# Reading a nanobody interface on a bacterial DUF664 protein

The starting design is a nanobody that sets its CDR loops against a largely helical patch of a bacterial DUF664 domain-containing protein.

Target sequence: MTVADLRDQLQYNRWANHCILDCAAQLDAEQLSRDLSGSFPSIRDTLVHIAWAEWLWLERWQGGSPQETWDPAEFPTLKLLRERLAAVEEAQQRFVQGLEEGAGDERIRYRNLQGEEWGYRLREMILHMVVHSAYHRGQATTMLRQLGMVPPVTDYLVYRDAVAGYHESE

Starting nanobody: DVQLQASGGGSVQAGGSLRLSCVASQNILLIQAMGWYRQVPGSQRERVALIYSEYTIYAGSVEGRFTISRDNAKNSIYLQMNNLKPEDSAVYYCRAFRNRNYWGQGTQVTVSS

Co-folded model of the target and the binder:
């Protein structure tokens, strides 16, 4: 994957997250926190986990090893979550725009939450974050249906049709 | 089906401004992307501006002069076109994407020198 490919993956990921968040904006506070017996019990818990993991990986891309998690109770509204995620997305953009050719092949080391050291190529860590968010968006999609919403389709090729096909008229 | 009604075109002298409006028949929070495209006779339709959520993308030729925005309460998007140039003359089309493309009727913009 080139640096251009990594930038495209982050644009996809941002679009997909915001499709889900826009659908979730139809929910009231009770629905956001309702226990649906998921891996993360509510849709709020699930969305907070996505945003936290994106922040965690962003820190790791930059050589950090943060050890904190985010408490879903600090996000009683989607507005607060969107604000926190927007800051992460802005920093992701700045980071990837500053990458030189070949930077995706550089190995970065970090310490996980159990204190264990790991190392991966930067492109693998970026791809992991994108795939991880897609995994949990699948859980969020199911929860939106359980709450009576019609969730958006966030397939990569749908993103290509919706956003990334901007260079052609059809 | 998403139905789109575009308006606000017209004639203006170079340096002038126009504001295009497009009203969607469905809740735009459920529309995965919306935007404005333009076409001159004999050319392919080109993207001018795109919006999804709070994020915007512009053609390089209009960046800094045009602003796309949306109003969720009115199910509408807008294109504020400032410092218009004769090369901005075209038919402007509103586009919505929800699993497939939906297009509005065109609105003519004519910029005279």
């Amino acid at each position: 994957m080139t640096v251009a490919d990594l930038r495209d993956q982050l644009q996809y990921n941002r679009w997909a997250n915001h499709c889900i968040l826009d659908c979730a904006a139809q929910l009231d506070a009770e629905q956001l926190s309702r226990d649906l017996s998921g891996s993360f019990p509510s849709i709020r818990d699930t969305l907070v986990h996505i945003a936290w993991a994106e922040w965690l990986w962003l820190e790791r891309w930059q050589g950090g090893s943060p050890q904190e998690t985010w408490d879903p109770a600090e996000f009683p509204t989607l507005k607060l979550l969107r604000e926190r995620l927007a800051a992460v997305e802005e920093a992701q953009q700045r980071f990837v725009q500053g990458l030189e050719e070949g930077a995706g092949d550089e190995r970065i080391r970090y310490r996980n939450l159990q204190g264990e050291e790991w190392g991966y190529r930067l492109r693998e860590m970026i791809l992991h974050m994108v795939v991880h968010s897609a995994y949990h968006r699948g859980q969020a999609t199911t929860m939106l249906r359980q709450l009576g919403m019609v969730p958006p389709v966030t397939d990569y090729l749908v993103y290509r049709d919706a956003v990334a096909g901007y260079h052609e008229s059809e | 089906d998403v139905q789109l009604q575009a308006s606000g075109g017209g004639s203006v002298q170079a340096g002038g401004s126009l504001r295009l409006s497009c009203v969607a028949s469905q809740n735009i929070l459920l529309i995965q992307a919306m935007g404005w495209y333009r076409q001159v006779p004999g050319s392919q339709r080109e993207r001018v501006a795109l919006i999804y959520s709070e994020y915007t993308i512009y053609a390089g030729s209009v960046e800094g002069r045009f602003t796309i925005s949306r109003d969720n309460a009115k199910n509408s998007i807008y294109l504020q076109m400032n410092n218009l140039k004769p090369e901005d003359s075209a038919v402007y089309y509103c586009r919505a994407f929800r699993n497939r493309n939906y297009w509005g009727q065109g609105t003519q913009v004519t910029v005279s020198s």

Every structure and outcome here comes from model prediction, and none from experiment. Numbering runs sequentially along each chain, without an antibody scheme.

The binder's CDR1 and CDR2 face a target helix bearing R14, W15, H18, C19 and D22. CDR3 rests against target V158, D161 and A162, while framework residues reach toward the target's C-terminal tail. Each step mutates the template, meaning the best design so far, and is compared with it.

## 1. Tryptophan at position 32

Q to W at position 32 is predicted to impair binding severely. The binder's Q32 in CDR1 packs against target W15 and C19, and hydrogen-bonds to W15 through its backbone and to the backbone of V153. The variant cannot be placed reliably, perhaps because an indole cannot reproduce that fit.

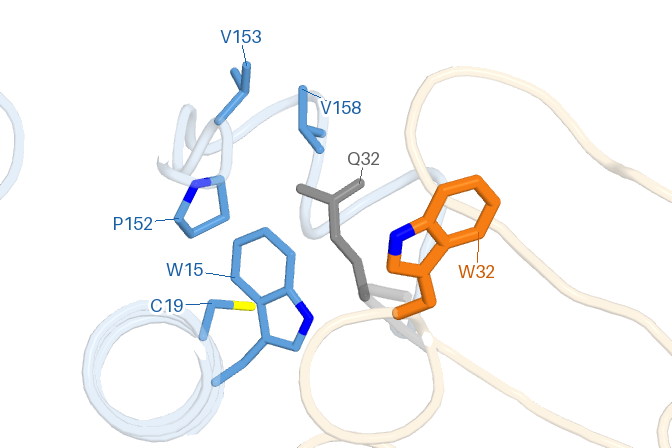
Q to W at position 32, overlaid on the earlier pose near target W15, C19 and V153, with the old side chain gray, the new one orange and target residues blue. In every panel, a dashed line is a polar contact in that particular model; the description keeps to bonds found in a majority of the models.

## 2. Asparagine at position 32

With Q to N at position 32, predicted binding is greatly reduced. Again no dependable pose emerges. Asparagine keeps the amide but is one methylene shorter, suggesting that reach to the target's V153 backbone matters as well as chemistry.

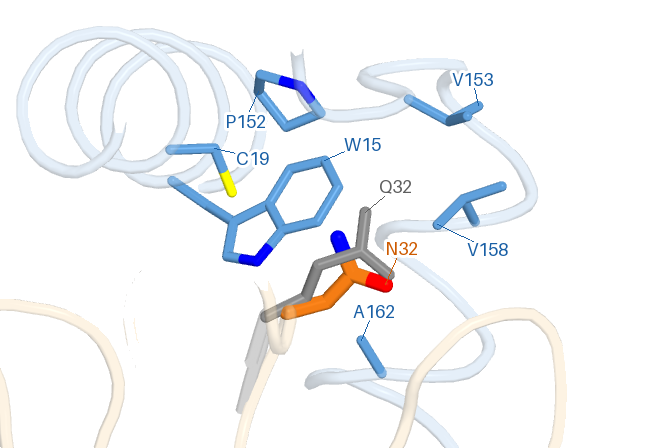
Q to N at position 32, beside target W15, C19 and V153.

## 3. Positions 29 and 50

L to M at position 29 with L to P at position 50 is predicted to be very damaging. In the template, L29 touches target D22, and L50 in CDR2 covers target V163. Proline could disturb the strand beneath that hydrophobic contact, but the pose is uncertain and neither mutation is isolated.

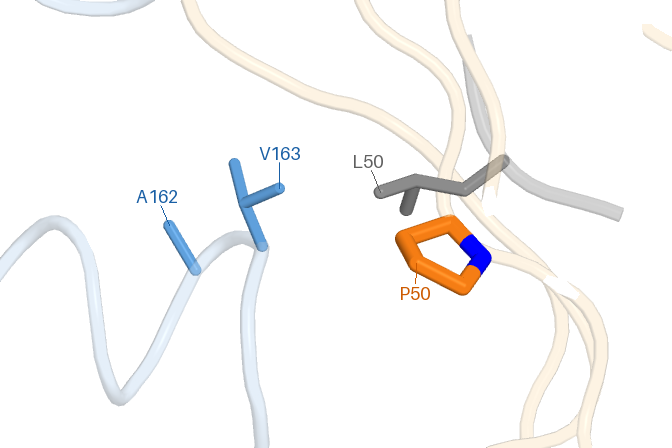
L to P at position 50, near target A162 and V163.

## 4. Positions 53 and 97

Predicted binding falls sharply with S to F at position 53 and F to Y at position 97. The binder's S53 hydrogen-bonds to target H18, and its F97 lies across V158, D161 and A162. The mutations remove one hydroxyl and add another to a packing ring. Either might explain why no convincing pose remains.

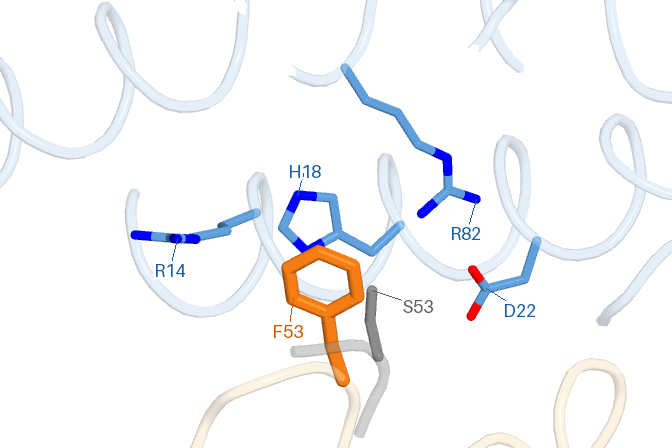
S to F at position 53, near target R14, H18 and D22.

## 5. Positions 29, 30 and 52

L to F at position 29, L to N at position 30 and Y to F at position 52 are together predicted to impair binding. F29 adds target Q26 to its D22 contact, and N30 hydrogen-bonds to Q26, which leucine only grazed. F52 keeps W15 and V163 and gains Q11. However, the binder's R70 loses its salt bridge to D22, which may outweigh these gains.

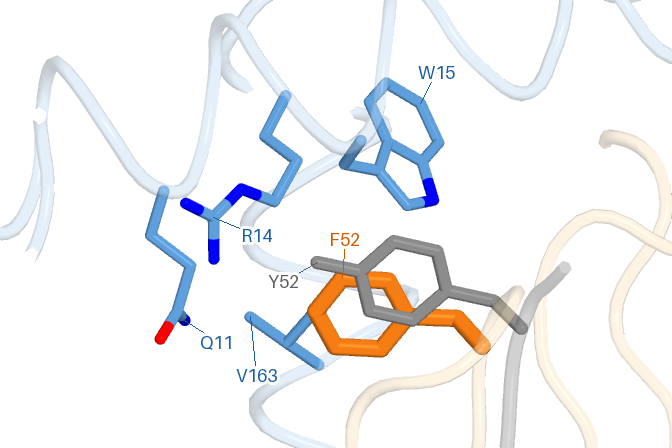
Y to F at position 52, among target Q11, W15 and V163.

## 6. Positions 29, 52 and 97

Combining L to K at position 29, Y to L at position 52 and F to W at position 97 is predicted to be highly damaging. Lysine might in principle pair with target D22, but the model finds no trustworthy arrangement. Packing on target W15, V163 and A162 is altered simultaneously, so the cause is unresolved.

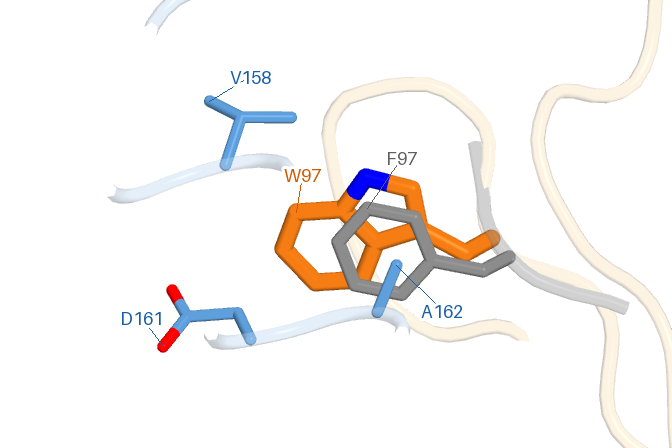
F to W at position 97, beside target V158, D161 and A162.

## 7. Positions 33 and 97

A to V at position 33 with F to W at position 97 leaves predicted binding much reduced. Both original residues press on target A162, and both replacements are larger. Crowding is plausible, though there is no reliable pose to confirm it.

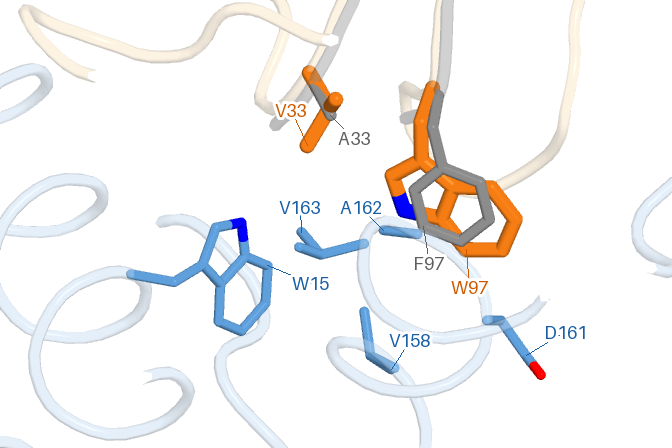
A to V at position 33 and F to W at position 97, around target V158, A162 and V163.

## 8. Positions 29 and 53

Predicted binding is reduced by L to I at position 29 together with S to N at position 53. These modest changes affect the residues touching target D22 and H18, respectively. The variant's placement is uncertain, so contacts cannot explain the loss.

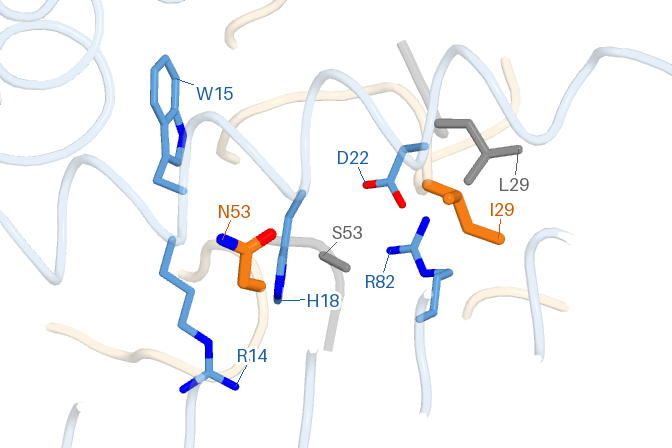
L to I at position 29 and S to N at position 53, near target H18 and D22.

## 9. Position 95

R to D at position 95 is predicted to impair binding greatly. The binder's R95 in CDR3 hydrogen-bonds to the backbone of target D161 and A162. Aspartate is shorter, cannot donate those bonds and brings negative charge toward D161, which probably explains the absence of a settled pose.

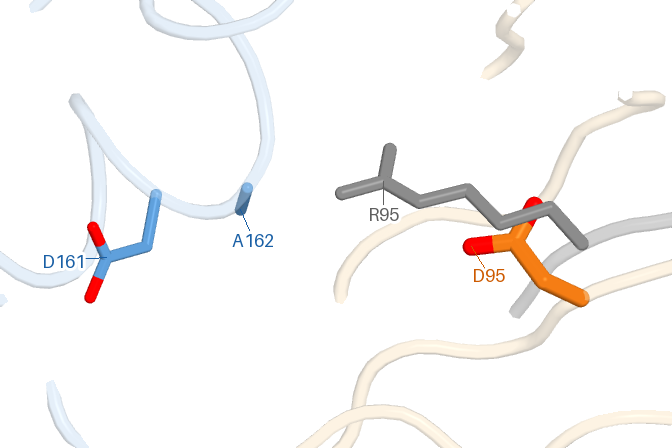
R to D at position 95, facing target D161 and A162.

## 10. Positions 27, 52 and 53

With N to H at position 27, Y to W at position 52 and S to R at position 53, predicted binding is reduced. H27 loses a marginal contact with target Q26, while W52 adds R14. R53 trades the H18 hydrogen bond for a salt bridge to D22, but sits near the target's positive R82. The binder's L29 also leaves D22, and its Y55 lets go of H18 and E89 while gaining a hydrogen bond to R14. Repulsion and these losses may offset the new bridge.

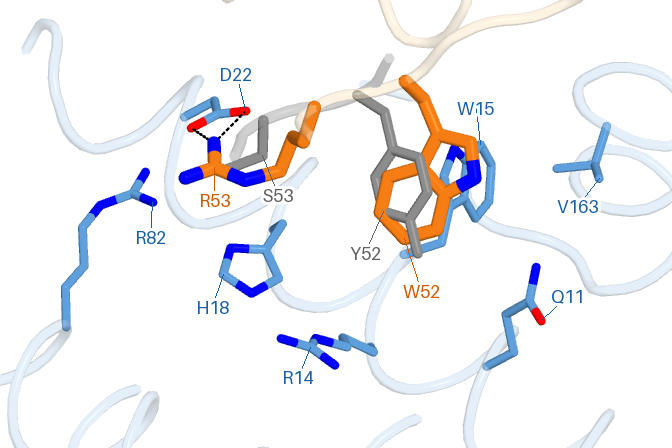
Y to W at position 52 and S to R at position 53, near target W15, H18, D22 and R82.

## 11. Positions 53 and 55

S to R at position 53 with Y to T at position 55 is predicted to be severely damaging. The template's Y55 packs against target R14 and H18 and hydrogen-bonds to E89. Threonine is probably too short for that role, although the arginine may contribute and the pose is unresolved.

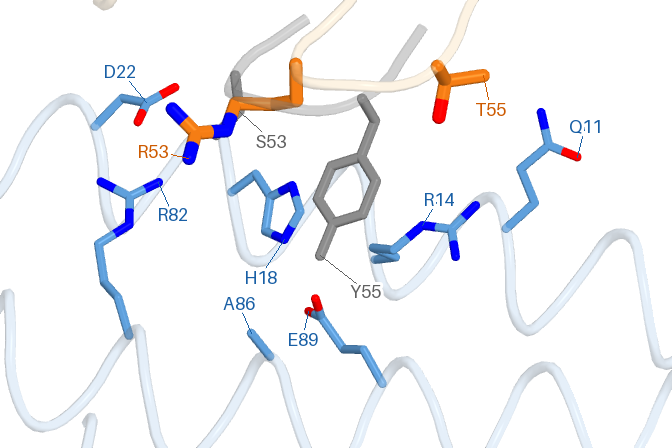
S to R at position 53 and Y to T at position 55, near target R14, H18, D22 and E89.

## 12. Positions 27, 95 and 97

N to Q at position 27, R to A at position 95 and F to K at position 97 are jointly predicted to impair binding. The nanobody adopts a different pose, in which none of the three holds a stable target contact. Losing both the arginine and the ring probably releases CDR3 from target D161 and A162.

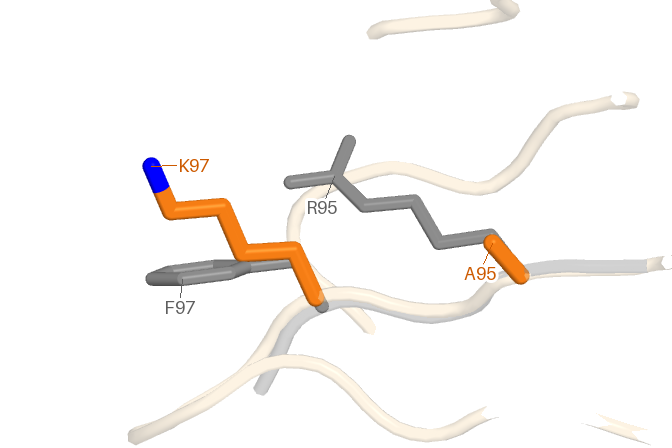
R to A at position 95 and F to K at position 97, with the old binder overlaid on the new pose and no target residue near enough to draw.

## 13. Positions 32 and 55

Predicted binding drops steeply with Q to M at position 32 and Y to W at position 55. Methionine has roughly glutamine's length without its amide, and tryptophan lacks the hydroxyl that meets target E89. No credible pose appears. The result fits a need for Q32 without isolating it. The starting design remains the template.

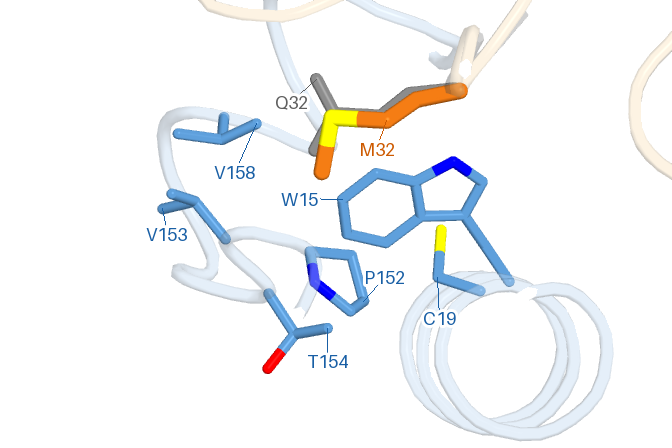
Q to M at position 32, near target W15, C19 and V153.

## 14. Positions 52 and 101

Y to P at position 52 with N to S at position 101 is predicted to improve binding. P52 keeps target V163 but gives up W15, and position 101 has no persistent contact before or after. The binder's S53 gains a hydrogen bond to D22 and its E54 packs against R82, while Y55 loses its bond to E89. Proline may reshape CDR2 favorably, though its effect is not isolated. Both mutations enter the template.

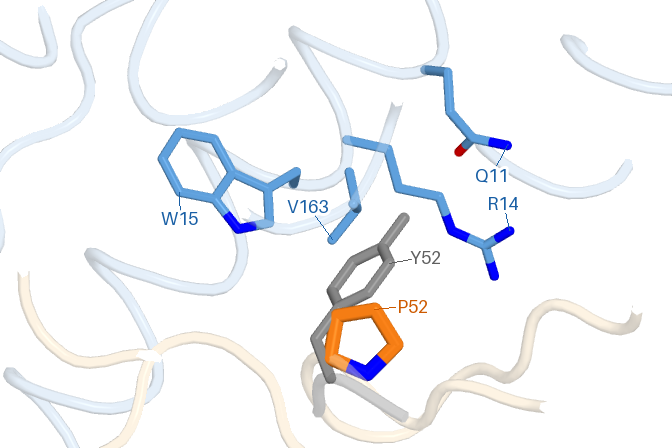
Y to P at position 52, near target W15 and V163.

## 15. Position 53

With S to K at position 53, predicted binding is greatly improved. Serine hydrogen-bonded to target H18 and D22. Lysine packs along W15, H18 and C19 and forms a salt bridge with D22, so its aliphatic stem and charged tip both appear useful. The binder's Y37 and Q44 gain contacts with the target's tail, while E54 leaves R82 and Y55 leaves H18.

Arginine also reached D22 in step 10, with a different position 52, so the salt bridge alone is probably insufficient. K53 is carried forward.

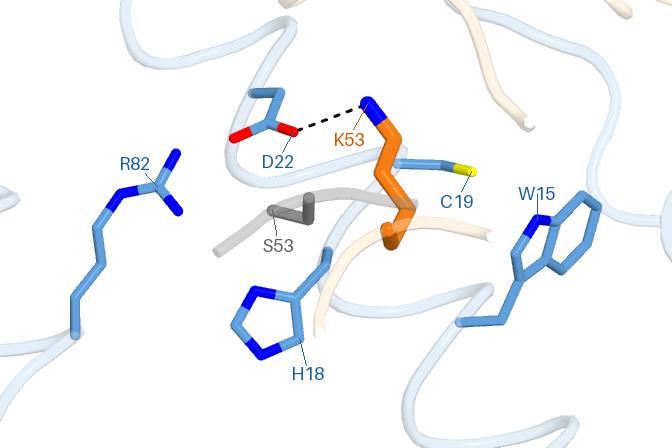
S to K at position 53, alongside target W15, H18, C19 and D22.

## 16. Positions 31, 54 and 55

I to M at position 31, E to I at position 54 and Y to F at position 55 are together predicted to be advantageous. Neither residue at 31 holds a steady contact. E54 lay against target H18, close to the like-charged D22, whereas I54 packs on R14 and H18 without that charge. F55 exchanges tyrosine's hydrogen bond to target Y159 for packing on Q11. Relieved repulsion is a plausible explanation, but the credit is shared, and all three are kept.

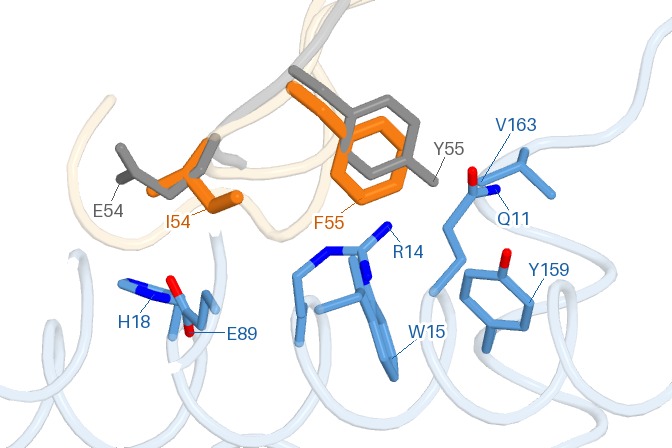
E to I at position 54 and Y to F at position 55, near target Q11, R14, H18 and Y159.

The best design combines steps 14, 15 and 16. Its interface is modelled confidently, and its predicted binding is greatly improved over the start.

Final nanobody: DVQLQASGGGSVQAGGSLRLSCVASQNILLMQAMGWYRQVPGSQRERVALIPKIFTIYAGSVEGRFTISRDNAKNSIYLQMNNLKPEDSAVYYCRAFRNRSYWGQGTQVTVSS

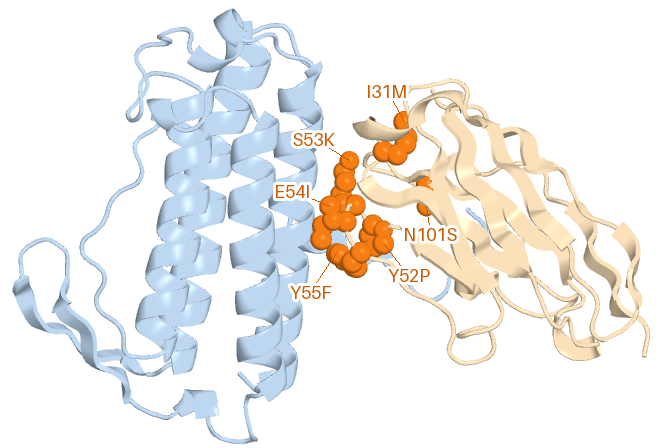
The final complex, with the target pale blue, the binder pale orange and side chains that differ from the start as orange spheres.

## What this target wants

The predictions favor glutamine at binder position 32, spanning target W15, C19 and the V153 backbone. They also favor keeping R95 to bond with the backbone of D161 and A162, with F97 packed alongside.

In CDR2, the preferred arrangement puts L50, P52 and I57 on target V163, a lysine at 53 reaching past W15 and H18 to D22, and nonpolar residues at 54 and 55 against Q11, R14 and H18. Framework residues 37, 44 to 47 and 103 hold the target's tail, partly through backbone hydrogen bonds.

The predictions argue against resizing Q32 or making position 95 acidic. Less certainly, because these changes came in combinations, they disfavor extra bulk around target A162, positive charge near target R82 and negative charge beside target D22.